How do you grip a helix that offers so few handles? The target here is a helix-turn-helix DNA-binding domain protein from Micromonosporaceae, and much of its binding site is alanine, interspersed with larger hydrophobic and polar residues. A binder has to cover those small methyl groups while accommodating the charges around them.

Target sequence: MIHVPRPTTKLTADQQKLLEAAITAAQKSDEAARQAKAIEEAAWDAIITARNAGVPDDLLCKQTGFSRATLNRKFGKRPEVD

The starting design is a 94-residue minibinder that meets the site mainly through helices 1 and 3: SDIDEIPKKYPKIAKEIKNGDPKKLIKELKELKKEIESLIKTYEAELKNDPNMPPQEKKHLKKYIKGLKILINVINILIEVLKEKAKEEEKKSH

Co-folded model of the target and the binder:
């Protein structure tokens, strides 16, 4: 039985089961969100690494699905554009 | 590898791209790519087959898979850059 937070009102067995399910769902959602953010950051690190290695922005946009505007917002405009 | 290992492994490899051995880095990136492909298959199966997955978890898992697919595409680009560097280093050793 998960530790029951406030309030002190006693719950029915069905209400307790629903509460525990909601707490579990929130915990799973929080973990998934953390993992999604970490992978997004790794993907951006990979993109900037490729950009700094000389990969053209057009190829990066084509392969990642991000717009040129998004790349410019994230990393600034490339000095030798076009 | 665990779901948390991918974000840790790539930054270490990325730091070595300028100064490291291109052939060694290609091997490491190919191994990382295989791990990522396995994770994508696993989590796409979970999205398809888990009727009880909480909606917010499902939303974030879709973002996770999308990020993994983007990472694979960039890894493929980096492998090609490193192959060109390896060819240039072979030409310099006369």
């Amino acid at each position: 039985m998960i530790h029951v937070p406030r309030p002190t009102t006693k719950l029915t067995a069905d209400q307790q089961k629903l509460l525990e399910a909601a707490i579990t769902a929130a915990q799973k959602s929080d973990e998934a969100a953390r993992q999604a953010k970490a992978i997004e950051e790794a993907a951006w690190d990979a993109i900037i690494t490729a950009r700094n290695a000389g990969v053209p922005d057009d190829l990066l946009c084509k392969q990642t699905g991000f717009s040129r505007a998004t790349l410019n917002r994230k990393f600034g405009k490339r000095p030798e554009v076009d | 590898s665990d779901i948390d290992e991918i974000p840790k492994k790539y930054p270490k490899i990325a730091k070595e791209i300028k100064n490291g051995d291109p052939k060694k880095l290609i091997k490491e990136l190919k191994e990382l790519k295989k791990e990522i492909e396995s994770l994508i298959k696993t989590y796409e199966a979970e999205l398809k087959n888990d009727p009880n997955m909480p909606p917010q978890e499902k939303k974030h898992l879709k973002k996770y898979i999308k990020g993994l697919k983007i990472l694979i595409n960039v890894i493929n680009i980096l492998i090609e850059v490193l192959k060109e560097k390896a060819k240039e280093e072979e030409k310099k050793s006369h």

All structures and outcomes here are computed, and none comes from an experiment. Each mutant is built on, and compared with, the best design so far: the current lead. Mutations are always in the binder, and the residues they contact belong to the target.

## Mutant 1: Along helix 1

Asp4 forms a salt bridge with Arg34 but sits near the like-charged Glu31. Tyr10 rests on Asp45 and Ala46, and Ile17 on Thr49. Is binding gained or reduced with Asp4→Asn/Tyr10→Met/Ile17→Asn?

Prediction: Neither; it's about unchanged.

Asn4 only grazes Gln35, Met10 covers Ala42 and Ala46, and Asn17 stays on Thr49. These positions may be tolerant, or the effects may cancel.

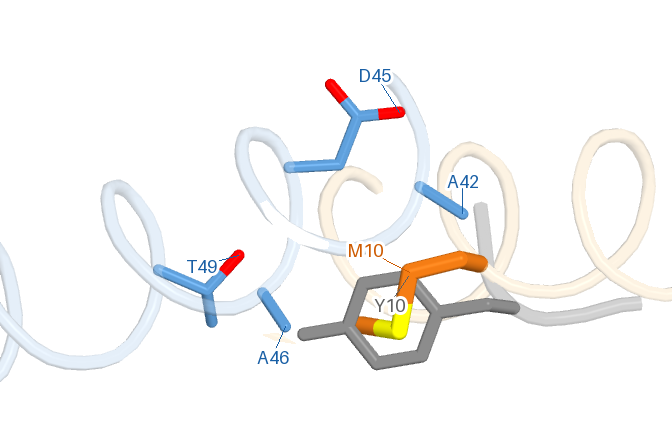
Tyr10→Met beside Ala42, Asp45, Ala46 and Thr49, with the old side chain in gray, the new one in orange and target residues in blue. The close-ups each come from a single predicted structure, whose polar contacts are dashed; a bond that most other predictions lack is treated as absent in the text.

## Mutant 2: Glycine in helix 3

Gly67 makes only glancing contact with Ile39 and Ala43. Is the effect of Gly67→Lys on affinity enhancing, neutral or detrimental?

Prediction: Detrimental.

The complex no longer settles into a reliable arrangement. A long side chain may be hard to fit among this design's surrounding residues, but there are no dependable contacts to confirm that.

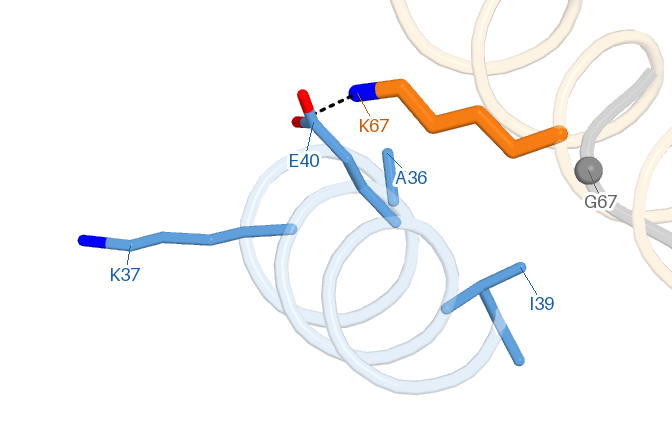
Gly67→Lys with target residues Ala36, Lys37, Ile39 and Glu40.

## Mutant 3: Proline in helix 1

Pro7 lies against Ala38 and Ile39. Claim: Pro7→Asp makes a better binder than the current lead. Agree or disagree?

Prediction: Disagree; it binds worse.

Again the binder cannot be placed with confidence. Proline's nonpolar ring suits this hydrophobic patch, where a carboxylate would probably shed water without finding a partner.

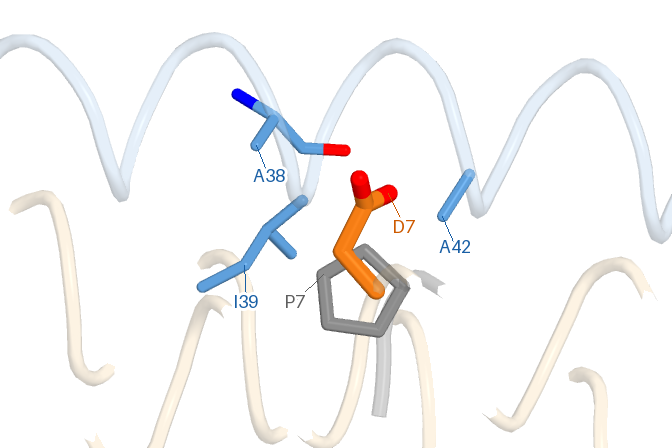
Pro7→Asp with target residues Ala38, Ile39 and Ala42.

## Mutant 4: Between two charges

Asp4 sits between attraction to Arg34 and repulsion from Glu31. Does Asp4→Gly strengthen or weaken binding?

Prediction: Neither; it stays about the same.

Gly4 has no lasting contact with the target. The salt bridge apparently adds little overall, perhaps because the nearby repulsion offsets it.

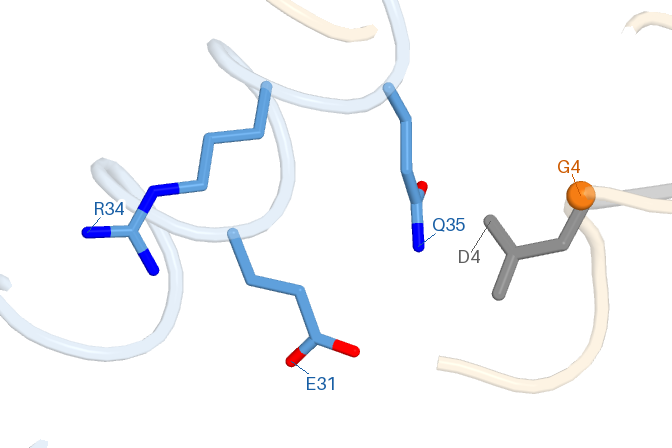
Asp4→Gly with target residues Glu31, Arg34 and Gln35.

## Mutant 5: Tyrosine in helix 3

Tyr64 spans Gln35, Ala36 and Ile39. How would you classify Tyr64→Ile: enhancing, neutral or detrimental?

Prediction: Enhancing, by a large margin.

Ile64 keeps Gln35 and Ala36 but gives up Ile39, which the binder's Ile3 now reaches. A compact aliphatic side chain plausibly fits this shallow surface better than a long aromatic one. This mutant becomes the current lead.

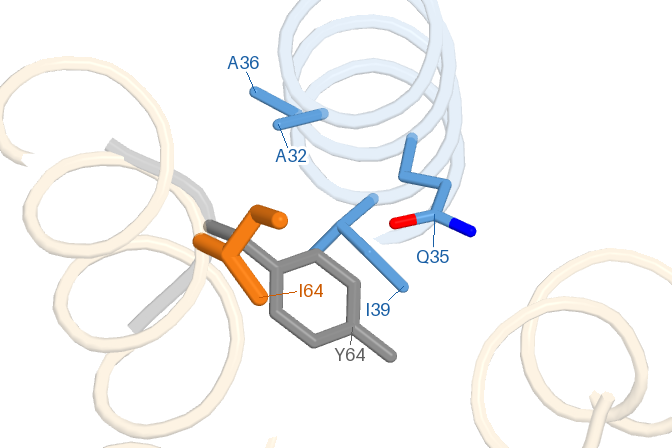
Tyr64→Ile with target residues Ala32, Gln35, Ala36 and Ile39.

## Mutant 6: Along helix 3

In the current lead, Glu57 touches Ser29, Gly67 skims Ile39 and Ala43, and Leu68 leans on Ile39. Claim: Glu57→Leu/Gly67→Lys/Leu68→Phe improves binding. Agree or disagree?

Prediction: Disagree; binding is weaker.

Leu57 covers Lys28 and Ser29, Lys67 lies along Ile39 and forms a salt bridge with Glu40, and Phe68 stays on Ile39. The binder's Ile6 loses Ile39, and Asp4 loses its salt bridge. Crowding around Ile39 is possible, though no single mutation can be blamed.

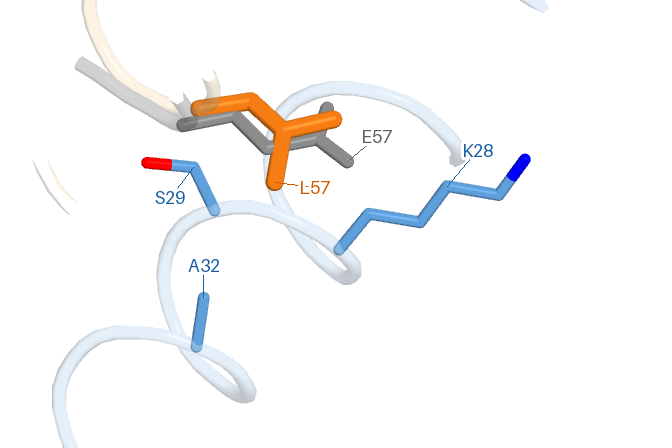
Glu57→Leu with target residues Lys28, Ser29 and Ala32.

## Mutant 7: Facing Phe66

Ile70 nestles against Thr64 and Phe66. Is binding gained or reduced with Ile70→Gln?

Prediction: Greatly reduced.

Gln70 retains Phe66 but loses Thr64. An amide is probably a poor replacement for branched hydrocarbon between an aromatic ring and a threonine methyl group.

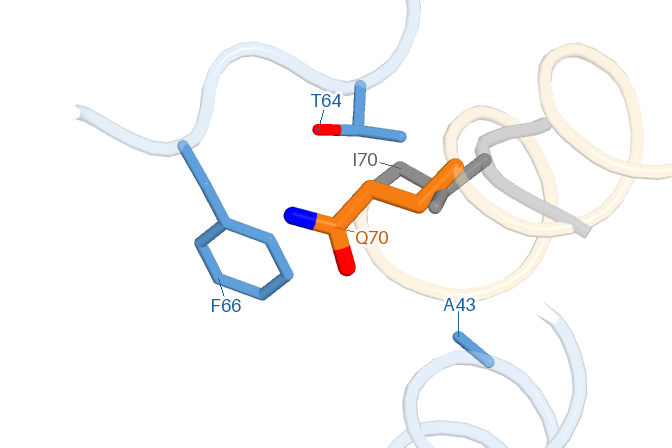
Ile70→Gln with target residues Ala43, Thr64 and Phe66.

## Mutant 8: Across both helices

Tyr10 covers Asp45 and Ala46 and now hydrogen-bonds to Thr49. Gln56 brushes Ser29, and Leu68 contacts Ile39. Is Tyr10→Arg/Gln56→Ser/Leu68→Met enhancing, neutral or detrimental?

Prediction: Strongly detrimental.

Arg10 forms a salt bridge with Asp45, Ser56 hydrogen-bonds to Ser29, and Met68 remains on Ile39. The new polar bonds may not repay Tyr10's lost contacts with Ala46 and Thr49, or methionine may fit less well than leucine.

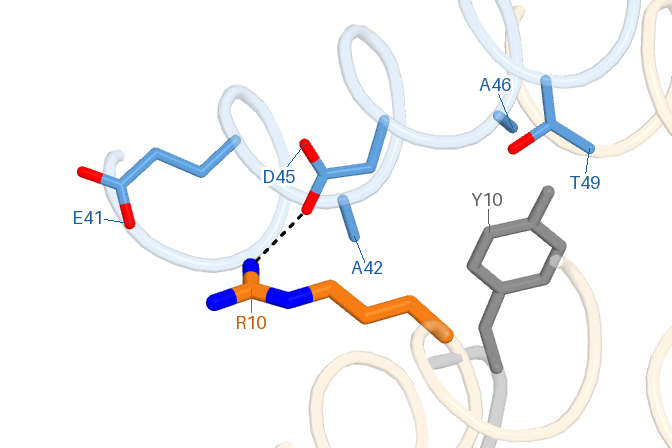
Tyr10→Arg with target residues Glu41, Ala42, Asp45, Ala46 and Thr49.

## Mutant 9: One carbon shorter

Ile6 touches Ile39 from helix 1. Claim: Ile6→Val binds better than the current lead. Agree or disagree?

Prediction: Disagree; it's about equal.

Val6 still reaches Ile39, so the smaller branched side chain seems to do the same job.

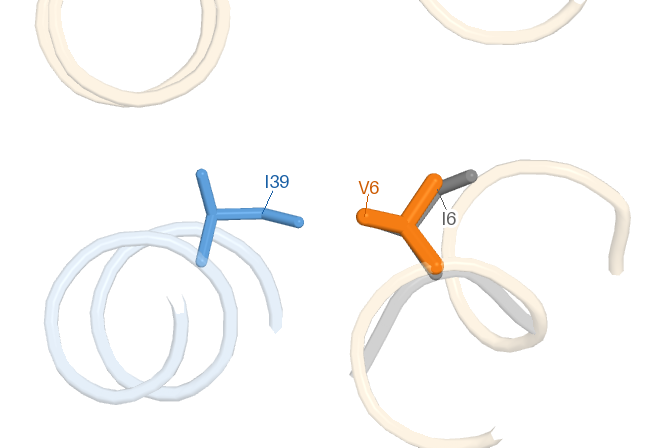
Ile6→Val with the target's Ile39.

## Mutant 10: An aromatic ring

Leu68 meets Ile39 from helix 3. Does Leu68→Phe, on its own, strengthen or weaken binding?

Prediction: It weakens binding sharply.

Phe68 touches the same residue, so the contacts alone don't explain the drop. The rigid ring may be too bulky where several binder side chains converge, which could also have hurt mutant 6.

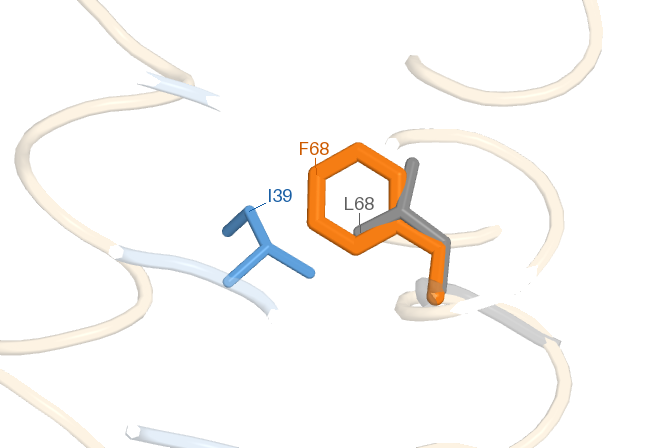
Leu68→Phe with the target's Ile39.

## Mutant 11: A charge near Ser29

Gln56 only just reaches Ser29. Would you call Gln56→Lys enhancing, neutral or detrimental?

Prediction: Neutral.

Lys56 is just as peripheral. Its charge probably stays in water, contributing little either way.

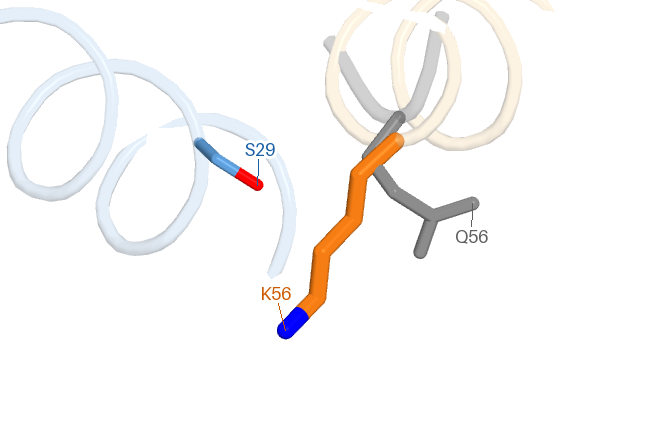
Gln56→Lys with the target's Ser29.

## Mutant 12: Three separate patches

Pro7 contacts Ala38 and Ile39, Glu57 contacts Ser29, and Ile70 contacts Thr64 and Phe66. Claim: Pro7→Leu/Glu57→Ile/Ile70→Thr is a better binder. Agree or disagree?

Prediction: Disagree; it binds less well.

Leu7 keeps proline's partners, and Ile57 adds Lys28. Thr70 touches Ala43 and Thr64 but loses Phe66, while the binder's Ile6 and Tyr10 both shed contacts. A polar residue at 70 is a reasonable suspect, given mutant 7, but helix 1 may also be disturbed.

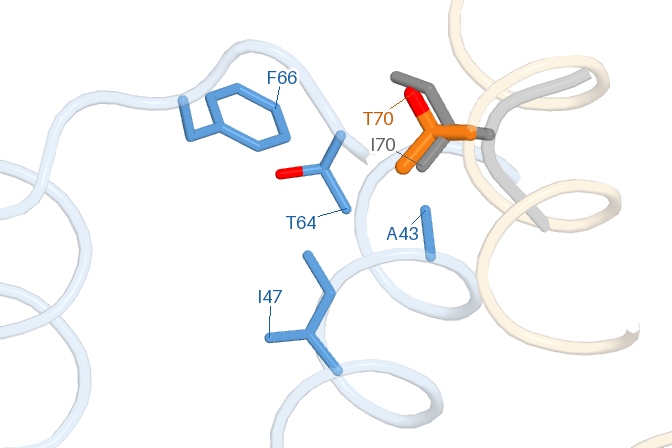
Ile70→Thr with target residues Ala43, Ile47, Thr64 and Phe66.

## Mutant 13: Helix 1 and His60

Asp4 lies by Glu31 and Arg34, Pro7 on Ala38 and Ile39, and His60 on Ala32 and Ala33. Is binding gained or reduced with Asp4→Asn/Pro7→Gly/His60→Phe?

Prediction: Reduced, and by a lot.

Neither Asn4 nor Gly7 holds on to the target, while Phe60 extends to Ala36. Position 4 was forgiving earlier, so the missing proline ring or the bulky phenylalanine is the likelier cause.

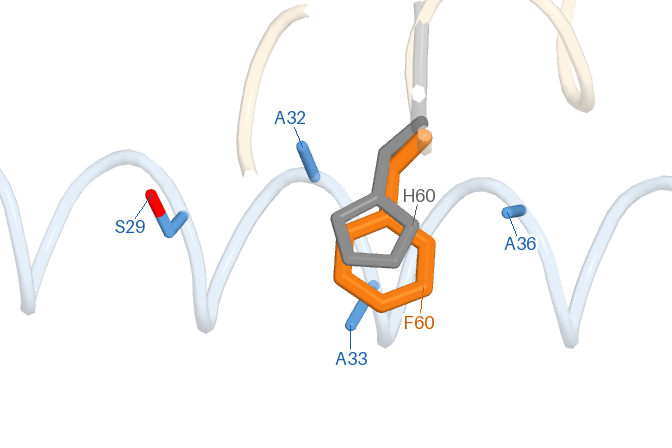
His60→Phe with target residues Ser29, Ala32, Ala33 and Ala36.

## Mutant 14: Valine, threonine and an amide

Glu57 rests on Ser29, Ile64 on Gln35 and Ala36, and Leu68 on Ile39. Is Glu57→Gln/Ile64→Val/Leu68→Thr enhancing, neutral or detrimental?

Prediction: Neutral.

Val64 and Thr68 keep the same partners. Gln57 adds Lys28 and a backbone hydrogen bond with Ser29. Elsewhere, the binder's Tyr43 gains a hydrogen bond to Gln35 while Tyr10 loses one to Thr49. Small branched residues appear acceptable at 64 and 68, at least in this combination.

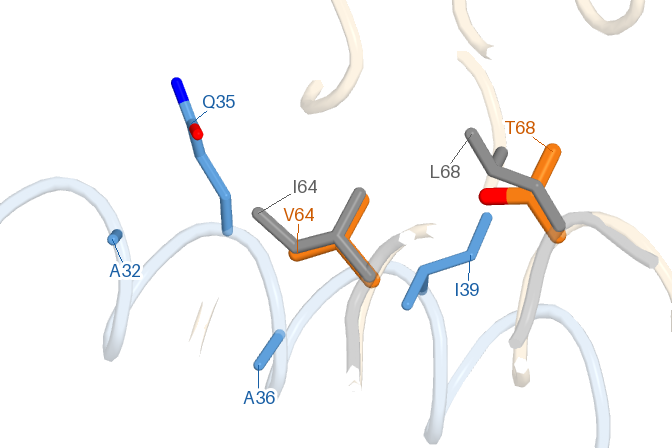
Ile64→Val/Leu68→Thr with target residues Ala32, Gln35, Ala36 and Ile39.

## Mutant 15: Leucines and a tryptophan

Gln56 grazes Ser29, Leu68 touches Ile39, and Val74 sits on Ala46 and Ile47. Claim: Gln56→Leu/Leu68→Trp/Val74→Leu improves on the current lead. Agree or disagree?

Prediction: Disagree; it binds far worse.

No credible binding arrangement emerges. Tryptophan may overfill position 68, as phenylalanine seemed to, though the other two mutations could contribute.

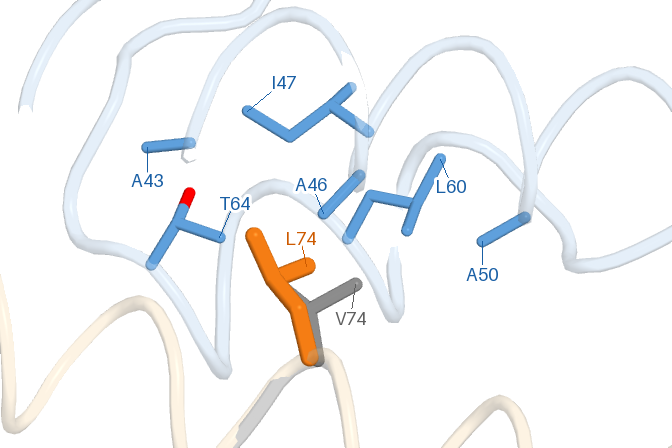
Val74→Leu with target residues Ala43, Ala46, Ile47, Ala50, Leu60 and Thr64.

## Mutant 16: One face of helix 3

Glu57 touches Ser29, His60 covers Ala32 and Ala33, and Gly67 lies just within reach of Ile39 and Ala43. Does Glu57→Leu/His60→Asn/Gly67→Lys strengthen or weaken binding?

Prediction: It strengthens binding.

Asn60 keeps both alanines and hydrogen-bonds to the side chain and backbone of Ser29. Leu57 lies across Lys28 and Ser29, and Lys67 along Ile39 and Glu40. The binder's Gln56 gains a backbone hydrogen bond with Ser29, and Leu71 reaches Ala43.

Asparagine's short amide seems well matched to a serine beside alanines, but the credit belongs to the set. Lys67 was unfavorable alone in the starting design, so its surroundings probably matter. This mutant becomes the current lead.

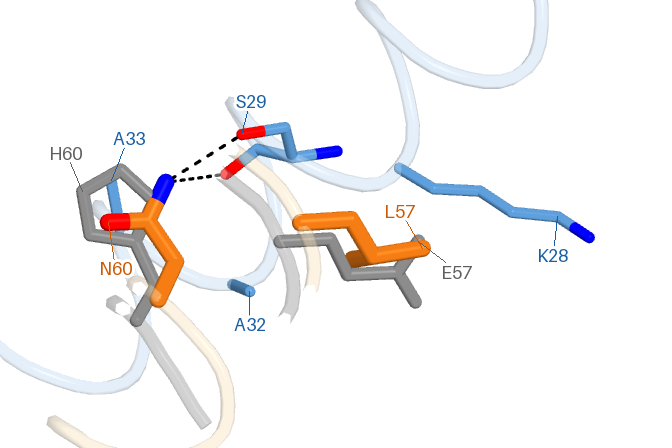
His60→Asn/Glu57→Leu with target residues Lys28, Ser29, Ala32 and Ala33.

## Mutant 17: Three aliphatic positions

Leu61 skims Ala32, Leu68 presses on Ile39, and Val81 brushes Ala53 and Val55. Is Leu61→Phe/Leu68→Gln/Val81→Ala enhancing, neutral or detrimental?

Prediction: Strongly detrimental.

Phe61 makes fuller contact with Ala32, Gln68 remains on Ile39, and Ala81 falls out of steady contact. A long polar side chain against Ile39 could be costly, although the ring at 61 and the trimming at 81 cannot be ruled out.

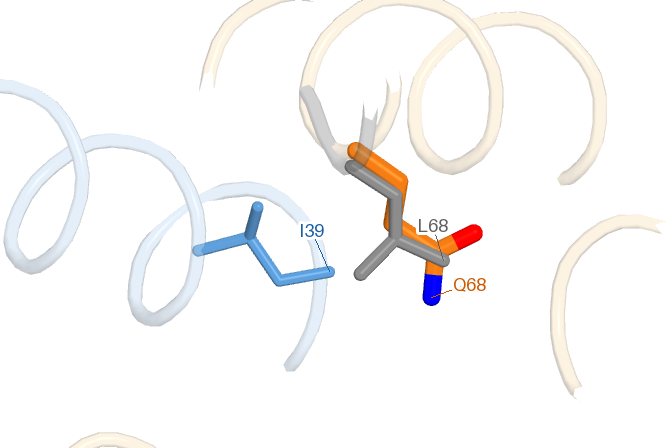
Leu68→Gln with the target's Ile39.

## Mutant 18: Around Ser29 and Ala43

Gln56 and Asn60 both hydrogen-bond with Ser29, and Leu71 covers Ala42 and Ala43. Claim: Gln56→Tyr/Asn60→Ile/Leu71→Phe binds better than the current lead. Agree or disagree?

Prediction: Disagree; it binds much worse.

Tyr56 and Ile60 stay against the target, but the hydrogen bonds with Ser29 vanish. Phe71 adds Ala46, while the binder's Ile6 and Lys67 lose Ile39. Lost polar pairing and added bulk are both plausible causes.

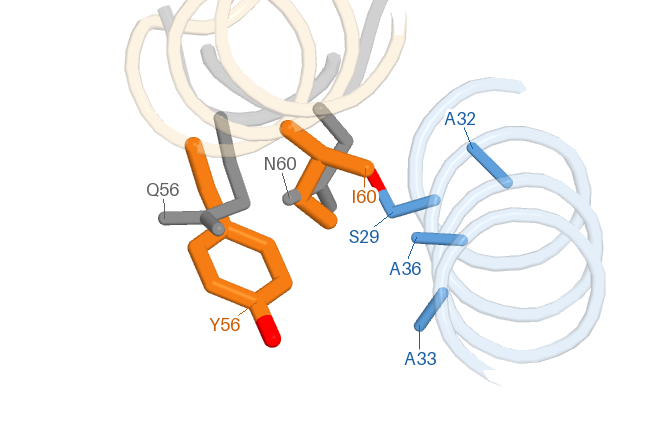
Asn60→Ile/Gln56→Tyr with target residues Ser29, Ala32, Ala33 and Ala36.

## What this target wants

The best design overall is mutant 16, which carries Glu57→Leu/His60→Asn/Tyr64→Ile/Gly67→Lys. It is predicted to bind far better than the starting design, with a confidently modelled interface.

Final sequence: SDIDEIPKKYPKIAKEIKNGDPKKLIKELKELKKEIESLIKTYEAELKNDPNMPPQLKKNLKKIIKKLKILINVINILIEVLKEKAKEEEKKSH

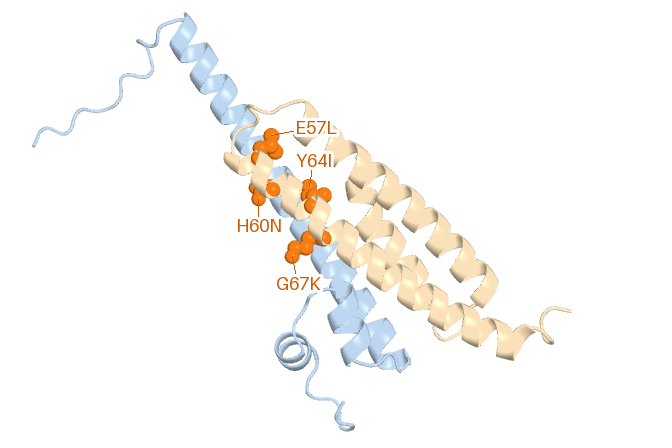
The final complex, with the target in pale blue, the binder in pale orange and side chains that differ from the start as orange spheres.

The predictions favor compact, mostly nonpolar side chains along the target's alanine-rich helix. The clearest gain comes from isoleucine at binder position 64, over Ala36. Ile39 is a hub, served by Leu68 and Lys67 from helix 3 and by Ile3 and Ile6 from helix 1, with Pro7 alongside on Ala38. Farther along, the predictions favor keeping hydrophobic Ile70 against Thr64 and Phe66. The binder's Leu71, Val74, Ile77 and Leu78 extend the nonpolar face, though none was varied alone.

Polar groups appear most useful around the target's Ser29, where Asn60 is favored in combination with Leu57 and Lys67. Position 4 looks forgiving, as do valine at 6 and lysine at 56 where they were tried.

The predictions argue against aromatic rings at 64 and 68, aspartate at 7 and glutamine at 70. Nor does a new salt bridge guarantee a gain: on this surface, they favor side chains sized to fit, with hydrogen bonds placed where the target offers a partner.